# Nanobody variants against a PPOX class F420-dependent enzyme

Target, a PPOX class F420-dependent enzyme (possibly one domain of it): MNITKEAIEILEGENFASLATVNIDGSPQVSVVWIDYKDNHILINTAKDRIKTNNMERDPRVSISVTDAKNPYYQITFKGIVKNISESNADEHIHSLAKKYLNQDKYPISNKETRVIVSIKPMTFYVMK

Starting nanobody (VHH): EVQLVESGGGLVQPGGSLRLSCAASGFLFELFEMSWVRQAPGKGLEWIGRIDADGTTEYNPSLKSLVTISRDNSKNTLYLQMNSLRAEDTATYYCARRRLIKSKKYGPKNEYWGQGTTVTVSS

Predicted structure:
Amino acid sequence: MNITKEAIEILEGENFASLATVNIDGSPQVSVVWIDYKDNHILINTAKDRIKTNNMERDPRVSISVTDAKNPYYQITFKGIVKNISESNADEHIHSLAKKYLNQDKYPISNKETRVIVSIKPMTFYVMK
Amino acid sequence: EVQLVESGGGLVQPGGSLRLSCAASGFLFELFEMSWVRQAPGKGLEWIGRIDADGTTEYNPSLKSLVTISRDNSKNTLYLQMNSLRAEDTATYYCARRRLIKSKKYGPKNEYWGQGTTVTVSS
Repeated sequence: MNITKEAIEILEGENFASLATVNIDGSPQVSVVWIDYKDNHILINTAKDRIKTNNMERDPRVSISVTDAKNPYYQITFKGIVKNISESNADEHIHSLAKKYLNQDKYPISNKETRVIVSIKPMTFYVMK
Repeated sequence: EVQLVESGGGLVQPGGSLRLSCAASGFLFELFEMSWVRQAPGKGLEWIGRIDADGTTEYNPSLKSLVTISRDNSKNTLYLQMNSLRAEDTATYYCARRRLIKSKKYGPKNEYWGQGTTVTVSS
């Protein structure tokens, strides 16, 4: 699927996203996440052993709603499939997100956590304006 | 829970053909890369090939002319077609599903495995 320039721009902006994952009992789980977009994948950063991380490893179906920071009626909702959950470069990635969203060079990574990048292939999307 | 059950093994003559099946359950089969691996008696594991969700395949170069991997997502079944079988193809054949999260340590893949099906190529 080809993502429009408009959809890419909302993913690359400083817009918060709501990530929906599927719990083991089938009920929904939602959390707010930072995102970016690279190499035709939506990227999020999280840690091993979080509820959302375990959910996505078991059931790779996700939905992501991104609302424009300045217009709450402008949003794009993506249906996606998780393709990879990787430790590689995950510390650098959360630092880059901290720069994007907080204008800080470093994110305070806990010594008790292992960061991961979740790569999500967008399958379909819906625009509301 | 992820379950993989191989079948279709047995005794086959040299030069013969055989199709192995792998029945998958406990996960959304159509969304995952699948692979075949074999182990000859007294030998290590040998990767045969993989097929991703869209049907794209990659094979071990030494086996490429002998094998074809396919999938039927409507039946949650992975297949391995083997042709021109030789005595050295005698092995236990396993299907595997890649885990989405990977260890930092060595190992080409973290995978779920089946119990295997045995193929014996003998006169």

Residues are numbered sequentially along each chain, not by an antibody scheme. The site spans a target helix carrying E57, the loop after it with P60, and strand residues including R61 and I81 to I85. In the starting binder's CDR1, L28 lies against target R61, L31 against P60 and I81, and F32 against P60. CDR3 reaches both the helix and the I85 strand.

Nothing here is measured: structures and outcomes alike are computed predictions. Each trial is compared with the working design, the best variant up to that point.

## Trial 1: K102→L

With K102→L, the binder is predicted to bind more weakly. The CDR3 lysine only grazes target N84, I85 and E87, and the leucine variant cannot be placed with confidence. Such light contacts do not explain the loss. K102 stays.

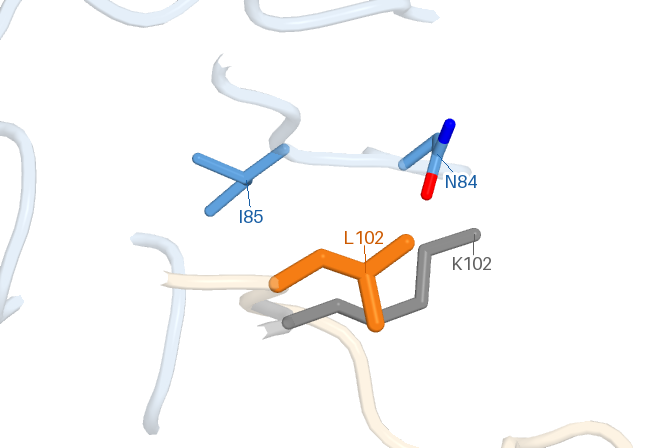
Binder K102→L beside target N84 and I85, with the old side chain gray, the new one orange and target residues blue. Only one of the repeated predictions is pictured each time, with dashes for its possible hydrogen bonds; a bond that most other predictions lack is treated as absent in the text.

## Trial 2: L100→D

Predicted affinity falls with L100→D, and the mutation is dropped. L100 in CDR3 rests against target E57, V82 and I85, and its backbone hydrogen-bonds to that of I85. The variant has no reliable pose, but a short, charged side chain probably suits neither the hydrophobic pair nor the acidic E57.

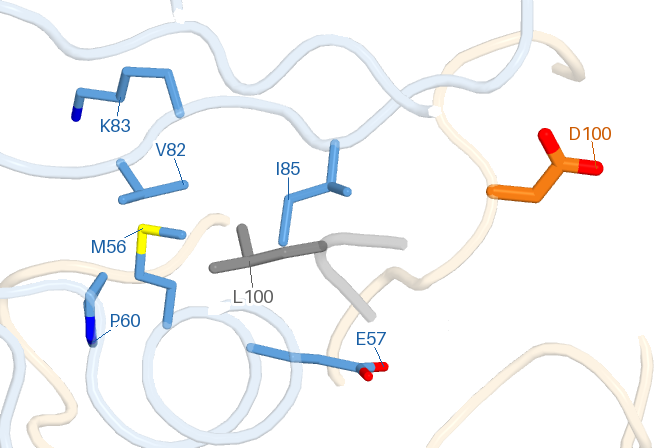
L100→D laid onto the working design's pose, among target M56, E57, P60, V82, K83 and I85.

## Trial 3: L100→E

L100→E is expected to reduce affinity. Glutamate reaches farther than aspartate, yet again no dependable complex emerges. Since extra length does not help, the likely problem is a negative charge where leucine covers target V82 and I85. Leucine remains.

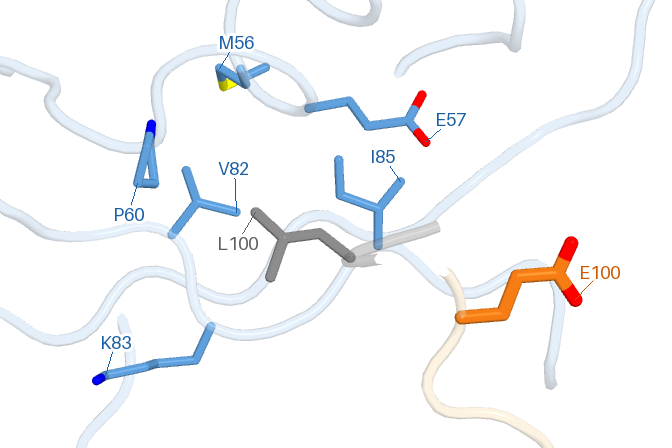
L100→E overlaid on the working design's pose, with target E57, V82, I85 and their neighbours.

## Trial 4: I101→V

Computed binding goes down with I101→V. The CDR3 isoleucine touches target K48, E57 and I85. Valine is one carbon smaller and may cover too little of that surface, though the variant's placement is too uncertain to confirm this. The starting sequence is still the working design.

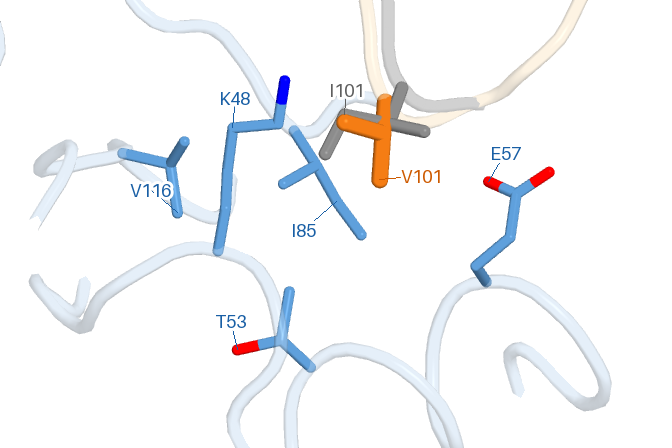
I101→V near target K48, T53, E57, I85 and V116.

## Trial 5: L28→A + L31→Y

The L28→A + L31→Y variant is predicted to bind much more tightly and becomes the working design. Where L28 leaned on target R61, A28 sits against D59 and makes a backbone-to-backbone hydrogen bond with R58. Y31 keeps leucine's contact with target P60, leaves I81, and both touches and hydrogen-bonds to R61.

Elsewhere, binder F27 and F32 gain contact with target R58, and binder R97 bonds to the backbone of E57. Binder I101 loses target K48, and K104 loses its salt bridge to E87. Plausibly the small alanine lets CDR1 approach the helix while tyrosine takes over R61, but neither mutation is tested alone.

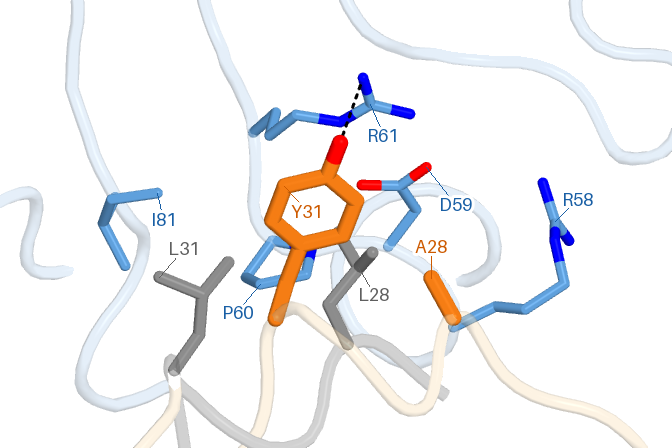
L28→A + L31→Y with target R58, D59, P60, R61 and I81.

## Trial 6: A28→I + K102→V

Predicted affinity falls sharply with A28→I + K102→V, so neither is kept. I28 lies against target R61, as leucine did, giving up the R58 backbone bond and the D59 contact. Binder F27 and F32 lose R58, while Y31 loses its hydrogen bond to R61 and touches I81. V102 retains lysine's backbone bond to target I85. The return of the earlier CDR1 arrangement suggests that bulk at position 28 is the problem, although valine may contribute.

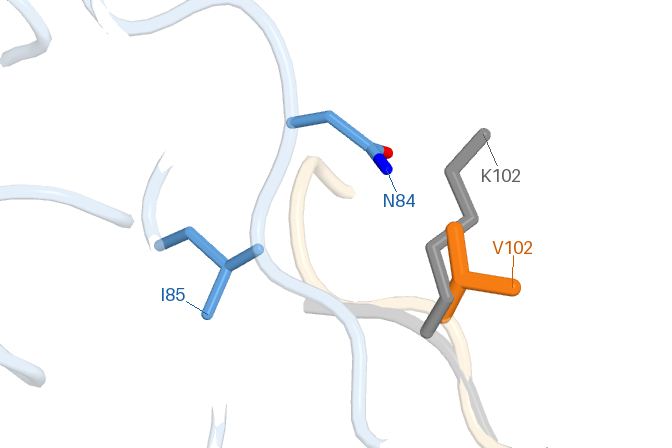
The K102→V mutation beside target N84 and I85.

## Trial 7: D52→K

D52→K is expected to enhance affinity and joins the working design. Neither residue at this CDR2 position holds a steady contact with the target, so contacts do not explain the gain. A longer-range effect of reversing the charge is one possibility.

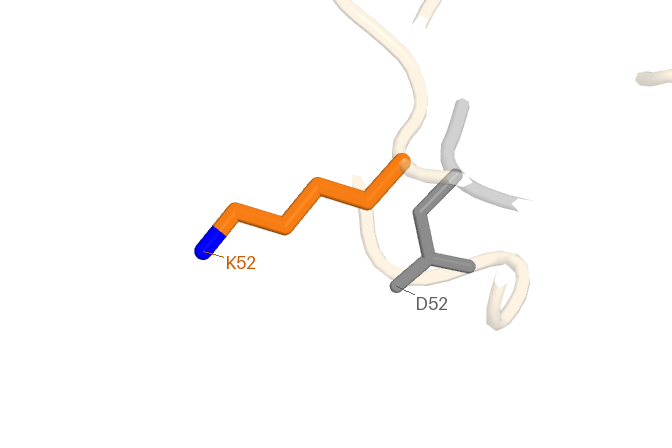
D52→K, with no target residue close enough to draw.

## Trial 8: K102→L

On the current working design, K102→L leaves computed binding about the same. Both residues bond to target I85 through the backbone, and binder R98 gains a hydrogen bond to target N84. The mutation was unfavourable in trial 1, so its cost appears to depend on the rest of the binder. It is not adopted.

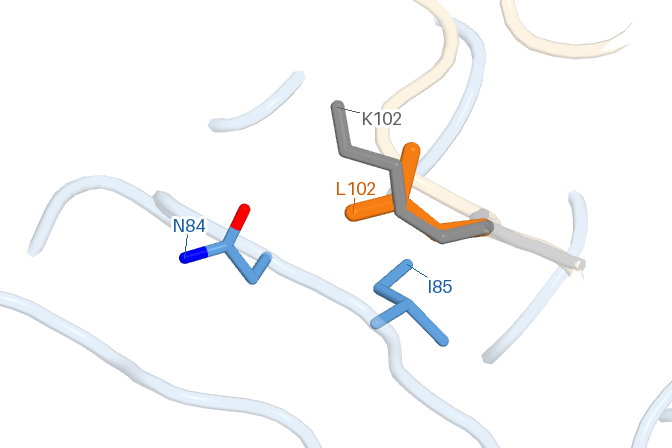
K102→L next to target N84 and I85.

## Trial 9: R98→L + L100→N

Together, R98→L + L100→N are predicted to be very harmful, and both are discarded. In the working design, R98 hydrogen-bonds to the backbone of target K83, while L100 lies against E57, V82 and I85. The variant yields no trustworthy pose. Leucine cannot make arginine's side-chain hydrogen bonds, and asparagine is polar where the surface is partly hydrophobic, so either mutation could be responsible.

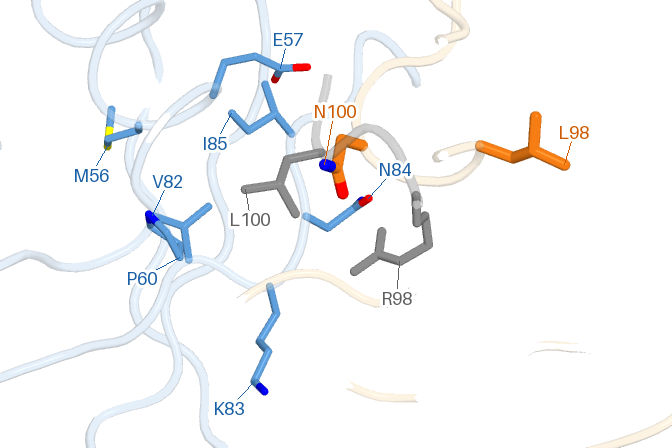
R98→L + L100→N with target M56, E57, P60 and V82 to I85.

## Trial 10: I101→Y

Predicted affinity holds steady with I101→Y. Tyrosine keeps the contact with target I85 and the backbone hydrogen bond to E57. It trades packing against T53 and E57 for K48, E87 and V116, and hydrogen-bonds to E87. Binder K102 and K104 add backbone bonds to E87, while binder Y112 stops resting on E57. The gains and losses seem to cancel, and I101 stays.

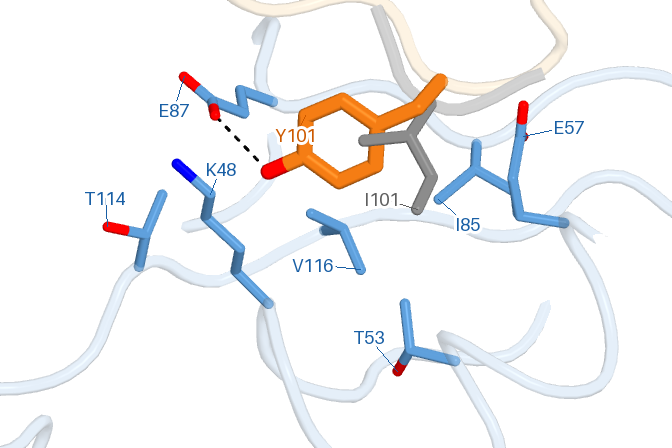
I101→Y among target K48, T53, E57, I85, E87, T114 and V116.

## Trial 11: Y106→P

Computed binding goes down steeply with Y106→P, which is rejected. Y106 has no lasting contact with the target, and the variant cannot be positioned reliably. Proline restricts the backbone and lacks an amide hydrogen, so it may distort the CDR3 shape that presents the contacting residues.

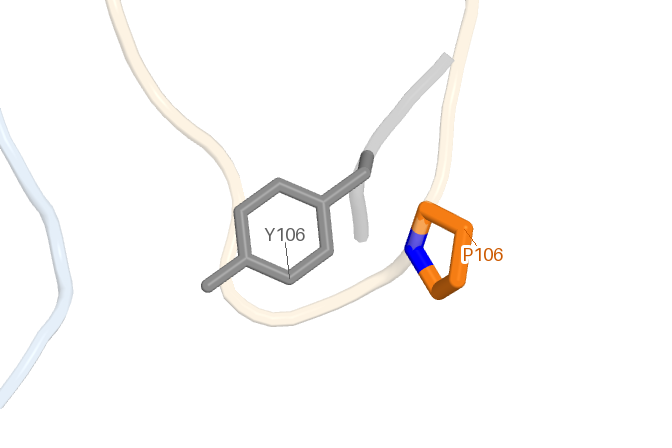
Y106→P, with no target residue within drawing range.

## Trial 12: Y31→E

Y31→E is expected to reduce affinity greatly. The tyrosine lies against target P60 and R61 and hydrogen-bonds to the latter. Glutamate could in principle pair with that arginine, but no convincing complex is predicted. This position probably needs the nonpolar surface that tyrosine and leucine both offer to P60. Y31 is retained.

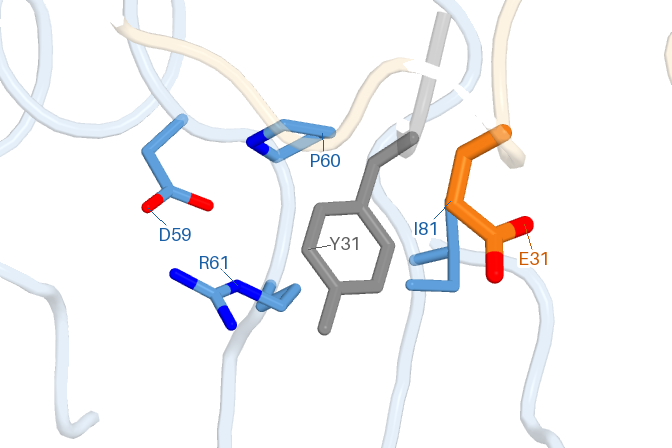
Y31→E facing target D59, P60, R61 and I81.

## Trial 13: E111→Y

Predicted affinity rises with E111→Y, and the mutation is carried forward. Neither side chain at this CDR3 position consistently touches the target, leaving the cause unclear. Like D52→K, it removes a negative charge, though tyrosine might also support the loop.

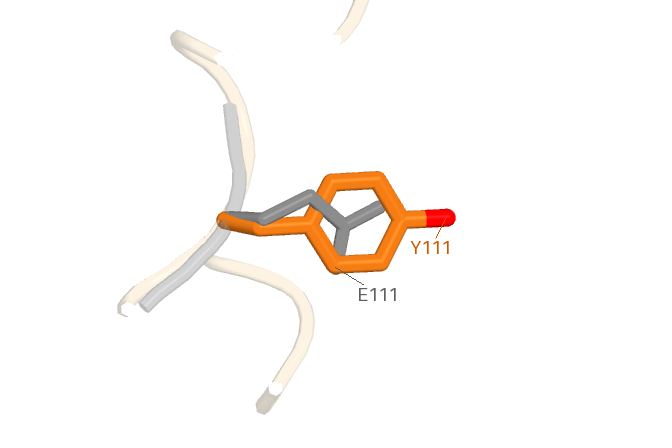
E111→Y, with no target residue near enough to show.

## Trial 14: E58→Y

E58→Y in the binder is predicted to be harmless but no help, and is left out. This CDR2 position has no stable target contact before or after. Removing an acidic residue is therefore not always enough to improve a design.

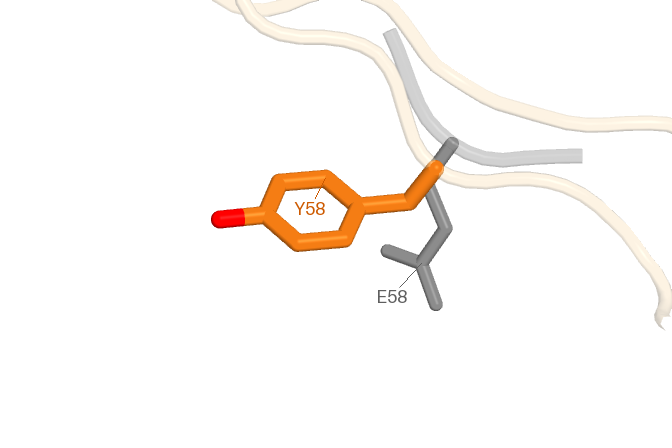
Binder E58→Y, with the target too distant to draw.

## Trial 15: F32→L

With F32→L, the binder is predicted to bind about as tightly as before. Phenylalanine touches target R58 and P60, whereas leucine touches only P60. The ring and its R58 contact thus seem dispensable, but the working design keeps F32.

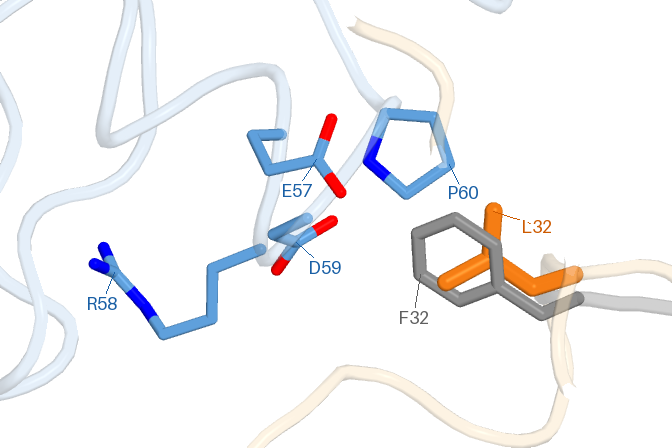
F32→L beside target E57, R58, D59 and P60.

## Trial 16: L100→Y

The L100→Y variant is predicted to bind far more weakly and is set aside. Tyrosine preserves the backbone bonds to target E57 and I85 and still touches V82 and I85, but no longer packs against E57. Binder K102 gains a hydrogen bond to target N84. These modest changes hardly account for so large a loss; the ring may fit poorly between helix and strand.

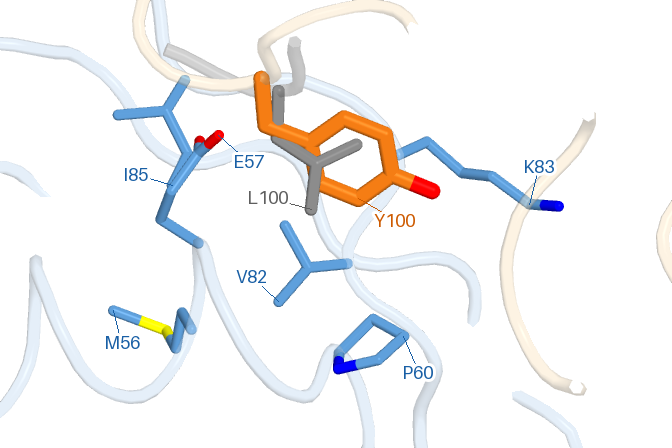
L100→Y among target M56, E57, P60, V82, K83 and I85.

## Trial 17: G26→A

Computed binding is essentially unchanged by G26→A. Either residue at this CDR1 position only brushes target R58, so the added methyl group appears to matter little. Glycine stays.

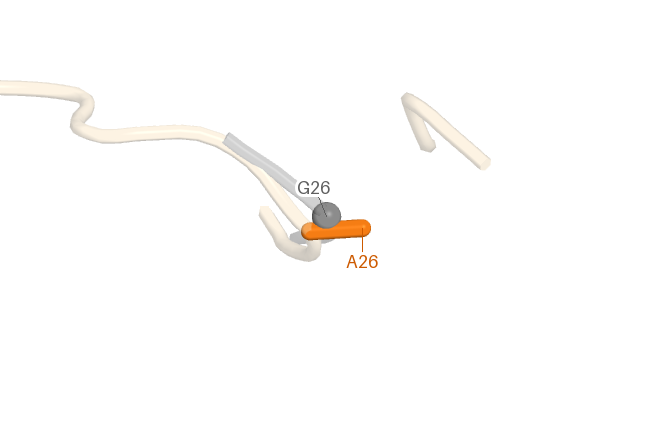
G26→A, with no target residue close enough to include.

## The final design

The best design overall carries L28→A + L31→Y + D52→K + E111→Y. It is predicted to bind much more tightly than the start, with moderate confidence in the modelled interface.

Final sequence: EVQLVESGGGLVQPGGSLRLSCAASGFAFEYFEMSWVRQAPGKGLEWIGRIKADGTTEYNPSLKSLVTISRDNSKNTLYLQMNSLRAEDTATYYCARRRLIKSKKYGPKNYYWGQGTTVTVSS

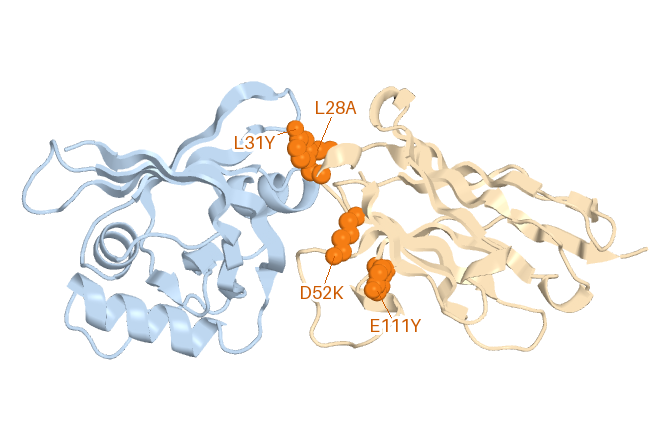
The whole final complex, with the target pale blue, the binder pale orange and side chains that differ from the start as orange spheres.

## What this target wants from a binder

The predictions favour a binder that holds target R58 to R61 with CDR1, and E57 and the V82 to I85 strand with CDR3. In CDR1, the preferred combination is a small alanine at 28, whose backbone bonds to target R58, and tyrosine at 31 against P60 and R61. Binder F27 adds contact with R58, and position 32 accepts phenylalanine or leucine.

In CDR3, position 100 is best as leucine, medium-sized and hydrophobic, while 101 accepts isoleucine or tyrosine. The backbones of 100 and 102 pair with target I85, binder R97 and Y112 engage target E57, and binder R98 bonds to the backbone of K83. Away from the interface, the predictions favour lysine at 52 and tyrosine at 111, for reasons the contacts do not show.

They disfavour acidic residues or tyrosine at 100, glutamate at 31, proline at 106 and, at least in the starting design, valine at 101 or leucine at 102. Bulk at 28 and the R98→L + L100→N combination also look best avoided, although that evidence comes only from paired mutations.